User: What surface does this minibinder cover? The target is a Streptomyces DNA-binding phage zinc finger domain-containing protein.

Target: MARLRFPQLAVSCSWCHAPAGDLCTNPSTRRPRGDDTHHARYLHWVISTSTCPDCAAAPNSPCMTTAPALRTTLPIPHPSRETAAADTYAAQHAHNQQLQIAITPDGAR

Starting binder: DEAVEEVAHDMIYAMNMGPGPIIDRERDYIMMLAMLLVIKDSEEFREIRREMRRFKRENPPSKPSERVHRRFMLRMERKVVRLYRRLKGQ

Predicted structure:
């Protein structure tokens, strides 16, 4: 399986500073977090992986407002950019996923 | 105004940490900027800024949990909204 359990493990965490490939750490206990990541790491991955469909922000650039009279950076990416990041990840791993799609039943009748 | 943008960025970023309803993140940011512009010259806003800077100095991102950081910023947002309403007379 080439797919990571959490796609955002491919980038470092901007909150706990875990390097790419390593689990996030709980700041109070310093123990690894196996069941999730910091939300900041997810957002870092979204921004680094995708171009925003709404504002055209390039990978590693923050989203911009789309209002005609206001051009400034957004602190949080547009929701459509999250979808774009997920689609990009899936496409990058499509060759490992093709057999799963072809043999995955849509359920017994 | 860089001070207004800094506060708006910090608050909106922190308030979106963790699960919650889908909101219009751009609309919320623009509304926060509008409120901050109304209150930016008040002494109470300068006190809010000082409290936020102290929190960030005492709590670098790796030290507090995202939940603790979000809770603090929600408290600051409530102060901003209350001050905005008082100054607008609403």
């Amino acid at each position: 399986m080439a797919r990571l359990r959490f796609p955002q493990l491919a980038v470092s965490c901007s909150w706990c500073h875990a390097p790419a490939g390593d689990l996030c750490t709980n700041p109070s206990t310093r123990r690894p977090r196996g069941d999730d990541t910091h939300h900041a790491r997810y957002l870092h991955w979204v921004i680094s992986t995708s171009t925003c469909p709404d504002c055209a922000a390039a990978p590693n650039s923050p989203c911009m407002t789309t209002a005609p009279a206001l051009r400034t950076t957004l602190p949080i990416p547009h929701p459509s950019r999250e979808t774009a990041a997920a689609d990009t990840y899936a496409a990058q791993h499509a060759h490992n996923q093709q057999l799963q799609i072809a043999i995955t039943p849509d359920g017994a009748r | 105004d860089e001070a207004v943008e800094e506060v708006a960025h910090d608050m909106i970023y922190a308030m979106n940490m963790g699960p919650g309803p889908i909101i219009d993140r751009e609309r919320d940011y623009i509304m926060m900027l509008a409120m901050l512009l109304v209150i930016k010259d008040s002494e109470e806003f300068r006190e809010i800024r000082r409290e936020m800077r102290r929190f960030k100095r005492e709590n670098p991102p790796s030290k507090p949990s995202e939940r603790v950081h979000r809770r603090f910023m929600l408290r600051m947002e409530r102060k901003v909204v209350r001050l905005y309403r008082r100054l607008k007379g609403q």

Reply: It covers a long target loop from T65 to H78, helical patches around H39 and E82, and the loop residue W15. All structures and binding changes here come from computational prediction, not laboratory measurement. Each variant is compared with the parent sequence, meaning the best binder so far.

User: How does binding shift, if at all, with N16I and E26S?

Reply: Binder N16 touches target I76 and makes a backbone hydrogen bond to H39. Binder E26 hydrogen-bonds to target T66, H78 and the backbone of T66 and A67. Predicted binding shifts sharply downward, with no reliable pose. Serine probably cannot span that network, though either change could be responsible.

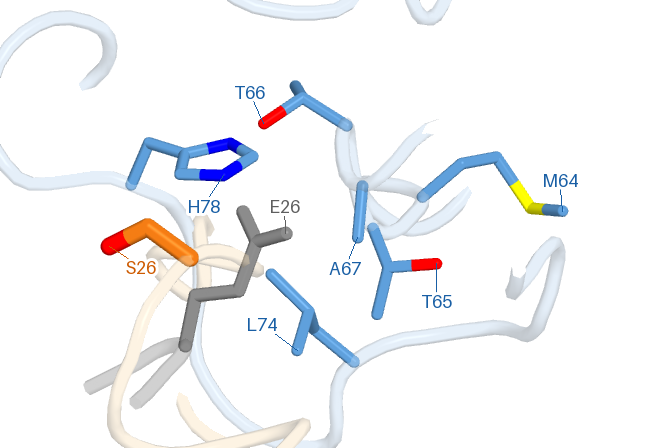
E26S laid onto the parent's pose near target T66, A67 and H78, with the old side chain gray, the new orange and target residues blue. In every panel, a dashed line is a polar contact in that particular model; a bond that most other predictions lack is treated as absent in the text.

User: Does E26D alone hold the target more tightly?

Reply: Besides its hydrogen bonds, the glutamate lies against target T65, T66 and L74. The modelled grip loosens, and the placement becomes uncertain. Aspartate keeps the charge but is one carbon shorter, so reach seems to matter.

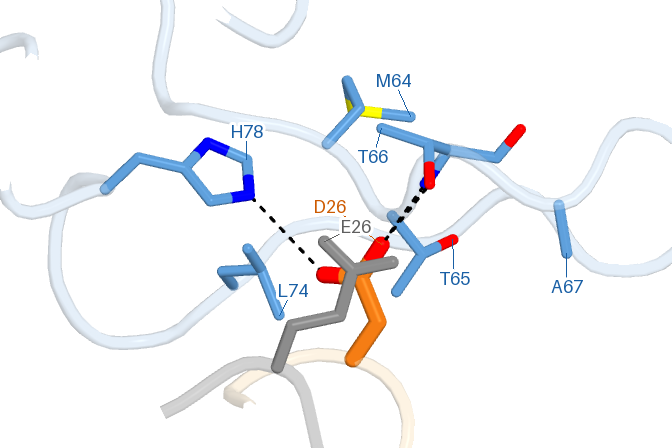
E26D beside target T65, T66, A67 and H78.

User: What's the outcome of I30T?

Reply: Binder I30, in helix 2, rests on target L70. A large reduction is predicted, without a dependable pose. Smaller, polar threonine may cover that leucine poorly.

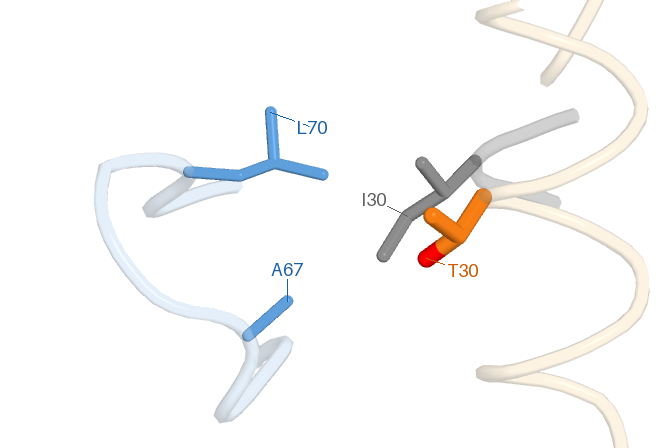
I30T with target A67 and L70.

User: What's the verdict on I23K with P64T?

Reply: Both sit in binder loops: I23 has no consistent partner, and P64 grazes target W15 and P27. Favourable: predicted binding improves, and this becomes the parent sequence. K23 brushes target P79, while T64 makes a backbone hydrogen bond to W15. Replacing proline frees a backbone NH, which may help, but neither change is tested alone.

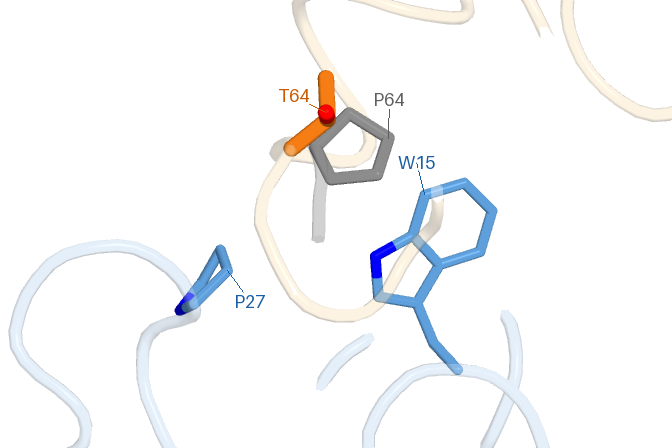
P64T with target W15 and P27.

User: How does binding shift with Y13R and E66L?

Reply: Binder Y13 leans on target P75. E66, in helix 4, touches target W15, H38 and H39 and hydrogen-bonds to the backbone of H39 and A40. Computed binding falls steeply, leaving no trustworthy pose. Leucine's side chain cannot make those bonds, a plausible cost, though the arginine may also hurt.

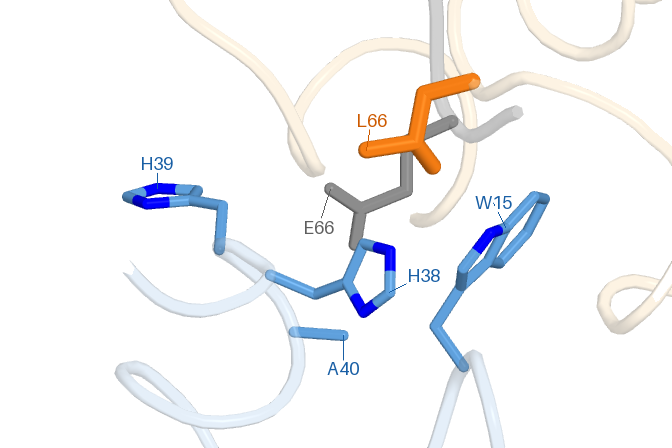
E66L among target W15, H38, H39 and A40.

User: Does I12V tighten the hold?

Reply: Binder I12, in helix 1, contacts target P75. The predicted grip stays similar, so the parent sequence stands. Valine still reaches P75, suggesting the extra carbon is dispensable.

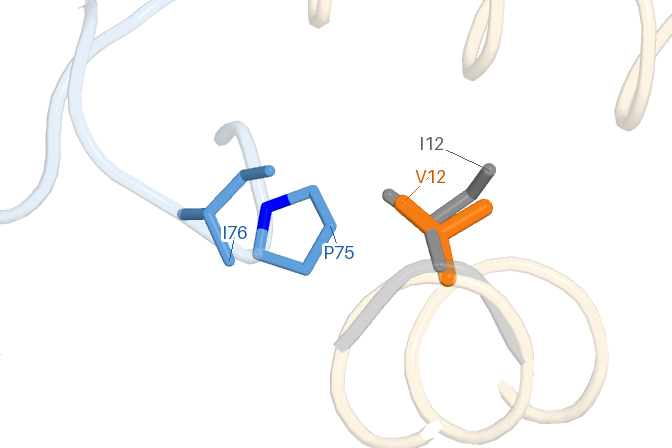
I12V beside target P75 and I76.

User: What comes of L33M?

Reply: Binder L33, in helix 2, only skims target L70. An improvement is predicted, and M33 is carried forward. Methionine also just skims L70, so local contacts don't explain the gain. Elsewhere, binder Y13, M17 and I22 pick up target L43, W15 and Y42 respectively, while binder H9 lets go of T73.

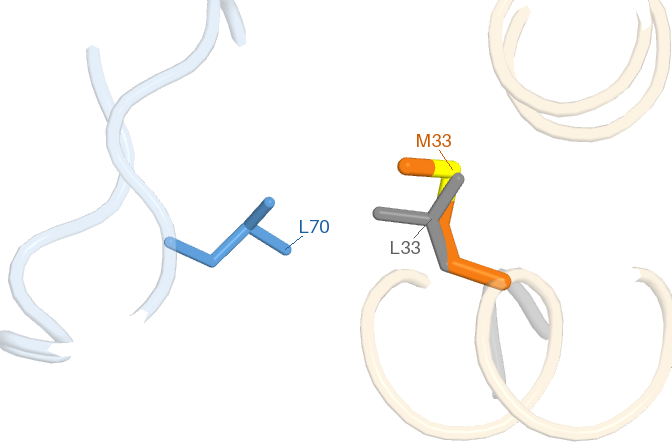
L33M near target L70.

User: And the verdict on G18D?

Reply: This loop glycine hydrogen-bonds through its backbone to target H39. Unfavourable, with much weaker predicted binding. Aspartate hardly reaches H39, and binder Y13 and I22 both lose target L43. The loop may need a shape that glycine adopts more easily.

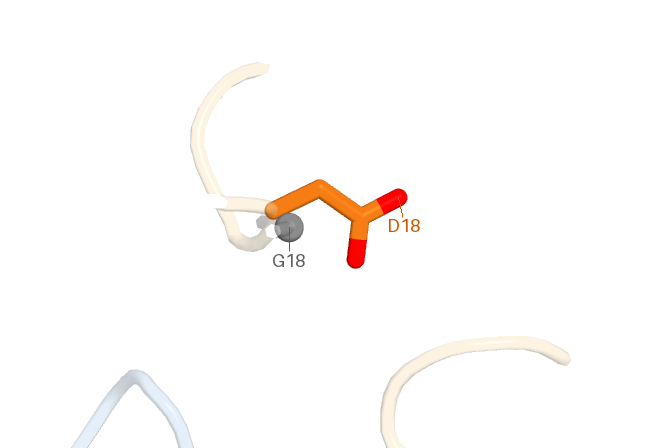
G18D, with no target residue close enough to be drawn.

User: Which way does binding move with Y13K and M17D?

Reply: Binder Y13 lies against target L43 and P75, and loop residue M17 against target W15. Modelled binding moves far downward, with no convincing placement. Charges probably suit these nonpolar partners badly, though the two effects can't be separated.

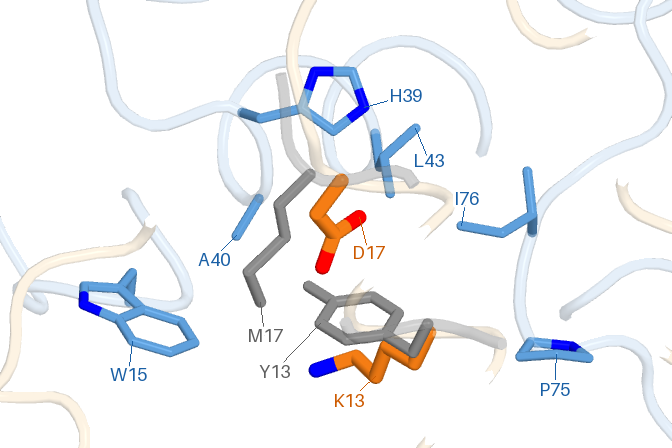
M17D and Y13K laid onto the parent's pose near target W15, L43 and P75.

User: Does E26L with K63Q grip more tightly?

Reply: Binder E26 bonds to target T66, A67 and H78, whereas loop residue K63 merely brushes target P27. The predicted grip loosens greatly, and no clear pose emerges. Lost glutamate hydrogen bonds are the likelier cause, consistent with the other changes at 26.

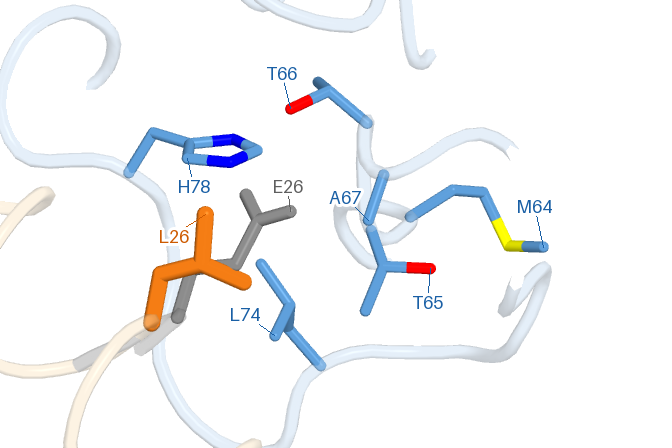
E26L laid onto the parent's pose beside target T66, A67 and H78.

User: What's the outcome of H9N with I22Q?

Reply: Binder H9 touches target P75. Loop residue I22 nestles among target Y42, L43, V46, P77 and E82, with a backbone hydrogen bond to E82. A reduction is predicted. N9 keeps P75, but Q22 only grazes target P79. A polar amide may fit that largely hydrophobic patch poorly, although H9N could contribute.

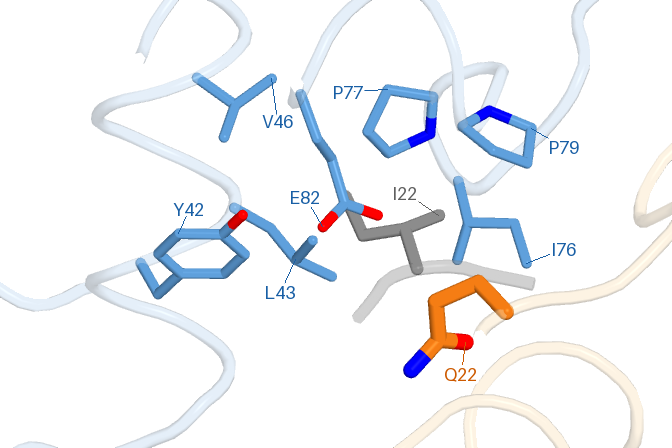
I22Q with target Y42, L43, V46, P77 and E82.

User: What's the verdict on H9A alone?

Reply: This helix 1 histidine rests on target P75. Unfavourable, with weaker computed binding. Alanine retains that contact, but binder Y13 loses P75 and binder I22 loses Y42 and L43. Histidine's bulk may help seat the binder.

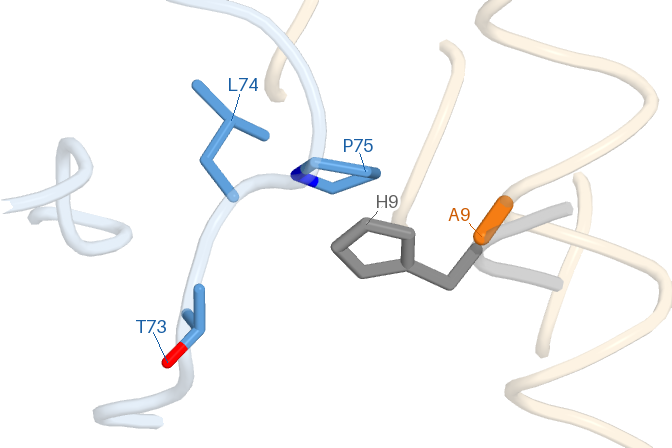
H9A beside target T73, L74 and P75.

User: How does binding shift with H9D and N16R?

Reply: In helix 1, H9 meets target P75, and N16 meets target H39 and I76. The predicted shift is steeply downward. D9 keeps P75, while R16 touches H39 and I76 and forms a salt bridge with target E82. However, the backbone bond to H39 disappears and binder I22 loses much of its packing, which may outweigh the new bridge.

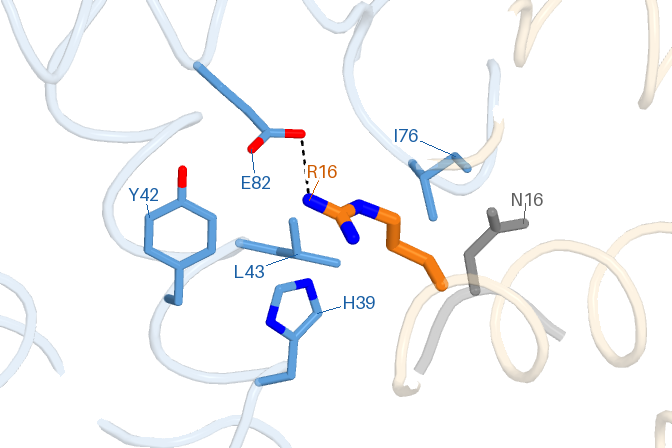
N16R with target H39, I76 and E82.

User: Does I22Q with P61R hold on more tightly?

Reply: Binder I22 occupies the patch around target L43, and loop residue P61 lies on target W15, bonding to it through the backbone. The modelled hold is far looser, and the pose is unresolved. Two nonpolar contacts may be disrupted at once.

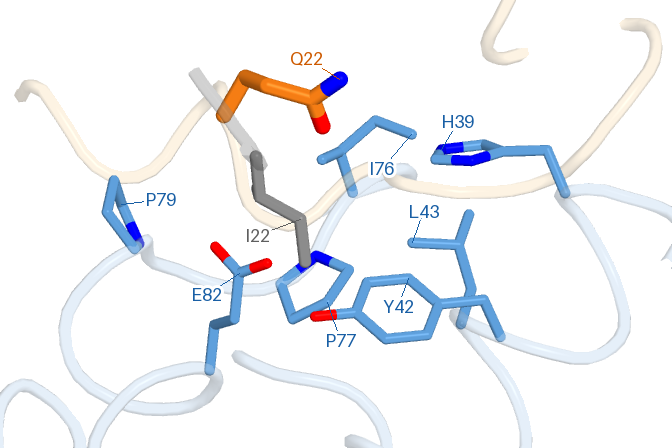
I22Q laid onto the parent's pose near target Y42, L43, P77 and E82.

User: What results from P21H?

Reply: This loop proline makes only glancing contact with target E82. Predicted binding is reduced. Histidine brushes target H39, and neighbouring binder I22 leaves target Y42, L43 and P77. Proline's rigidity probably helps aim that isoleucine.

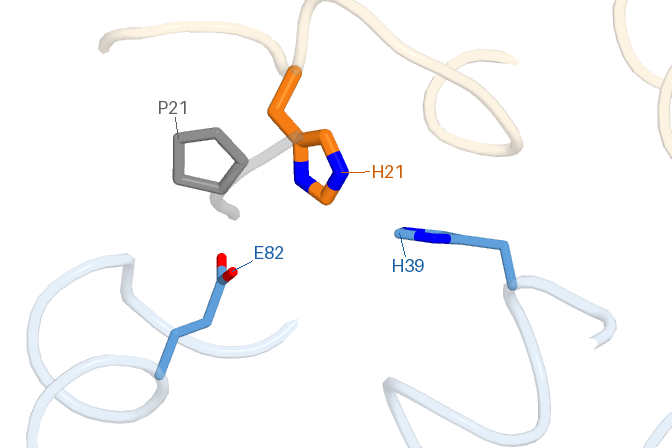
P21H near target H39 and E82, with the parent laid onto the new pose.

User: And the verdict on I22P?

Reply: The isoleucine spans target Y42, L43, V46, P77 and E82. Unfavourable: binding is expected to weaken. Proline rests only on target P79, and the backbone bond to E82 is gone. It lacks both isoleucine's reach and a backbone NH, and either could matter.

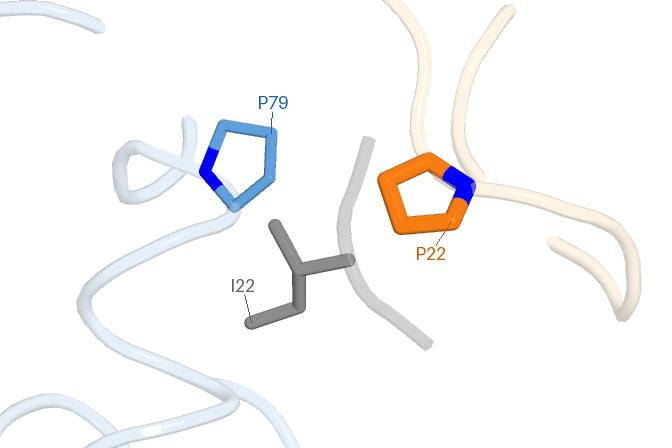
I22P near target P79, with the parent laid onto the new pose.

User: Does binding shift with Y13F and T64I?

Reply: Binder Y13 contacts target L43 and P75, and T64 bonds through its backbone to target W15. Predicted binding drops a long way. I64 keeps its bond, but F13 retains only P75, and binder I22 loses packing. Each change removes a hydroxyl, and the contacts don't reveal which matters.

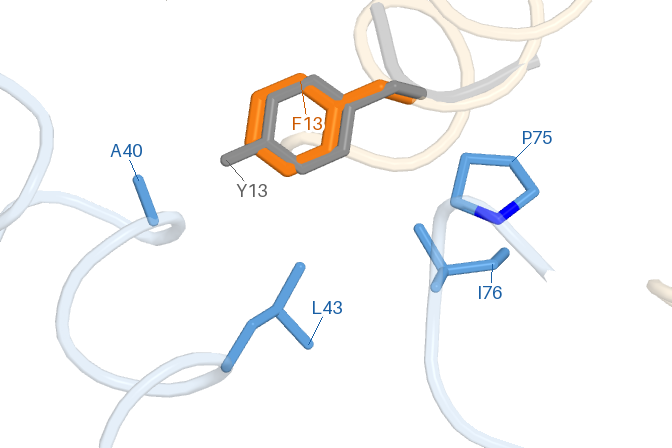
Y13F among target A40, L43, P75 and I76.

User: Does R25P hold the target more tightly?

Reply: Binder R25, in helix 2, has no lasting target contact in the parent sequence. Seemingly yes: predicted binding improves, and the change is kept. Proline settles against target I76 and P79. Binder M17 trades target W15 for H39 and A40, I22 trades Y42 for I76, and Y13 loses L43. Proline is often tolerated at the start of a helix, and its ring probably suits this nonpolar surface.

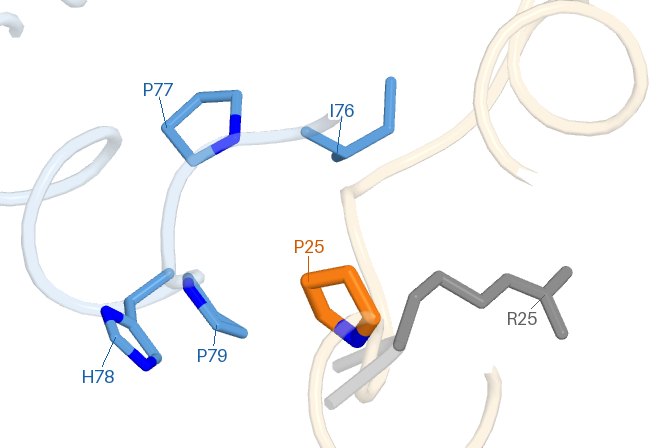
R25P with target I76, P77, H78 and P79.

User: Which design is best overall?

Reply: The one carrying I23K, R25P, L33M and P64T, predicted to bind far better than the start.

Final binder: DEAVEEVAHDMIYAMNMGPGPIKDPERDYIMMMAMLLVIKDSEEFREIRREMRRFKRENPPSKTSERVHRRFMLRMERKVVRLYRRLKGQ

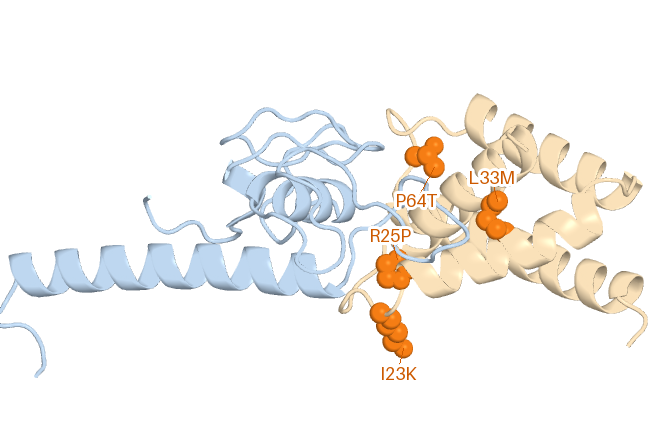
The final complex, with the target pale blue, the binder pale orange and side chains that differ from the start as orange spheres.

User: What does this target want from a binder?

Reply: The predictions favour glutamate at binder position 26, long enough to bond to target T66, A67 and H78. They probably favour another at 66, facing the backbone of target H39 and A40, though that evidence comes from a paired change.

They also favour nonpolar cover: binder I22 on target L43, P25 on target I76 and P79, and H9, Y13, Y29 and isoleucine or valine at 12 around target P75. Isoleucine at 30 and methionine at 33 are preferred despite little direct contact in the final model. Binder P61, T64 and H69 surround target W15, while binder G18 and P21 appear to shape the loop carrying I22.

The predictions argue against shortening E26, making 22 or 30 polar, or adding charge at 13, 17 or 18. A new salt bridge is no guarantee of improvement, since several variants gain one to target E82 yet pull binder I22 off L43 and are predicted to bind more weakly.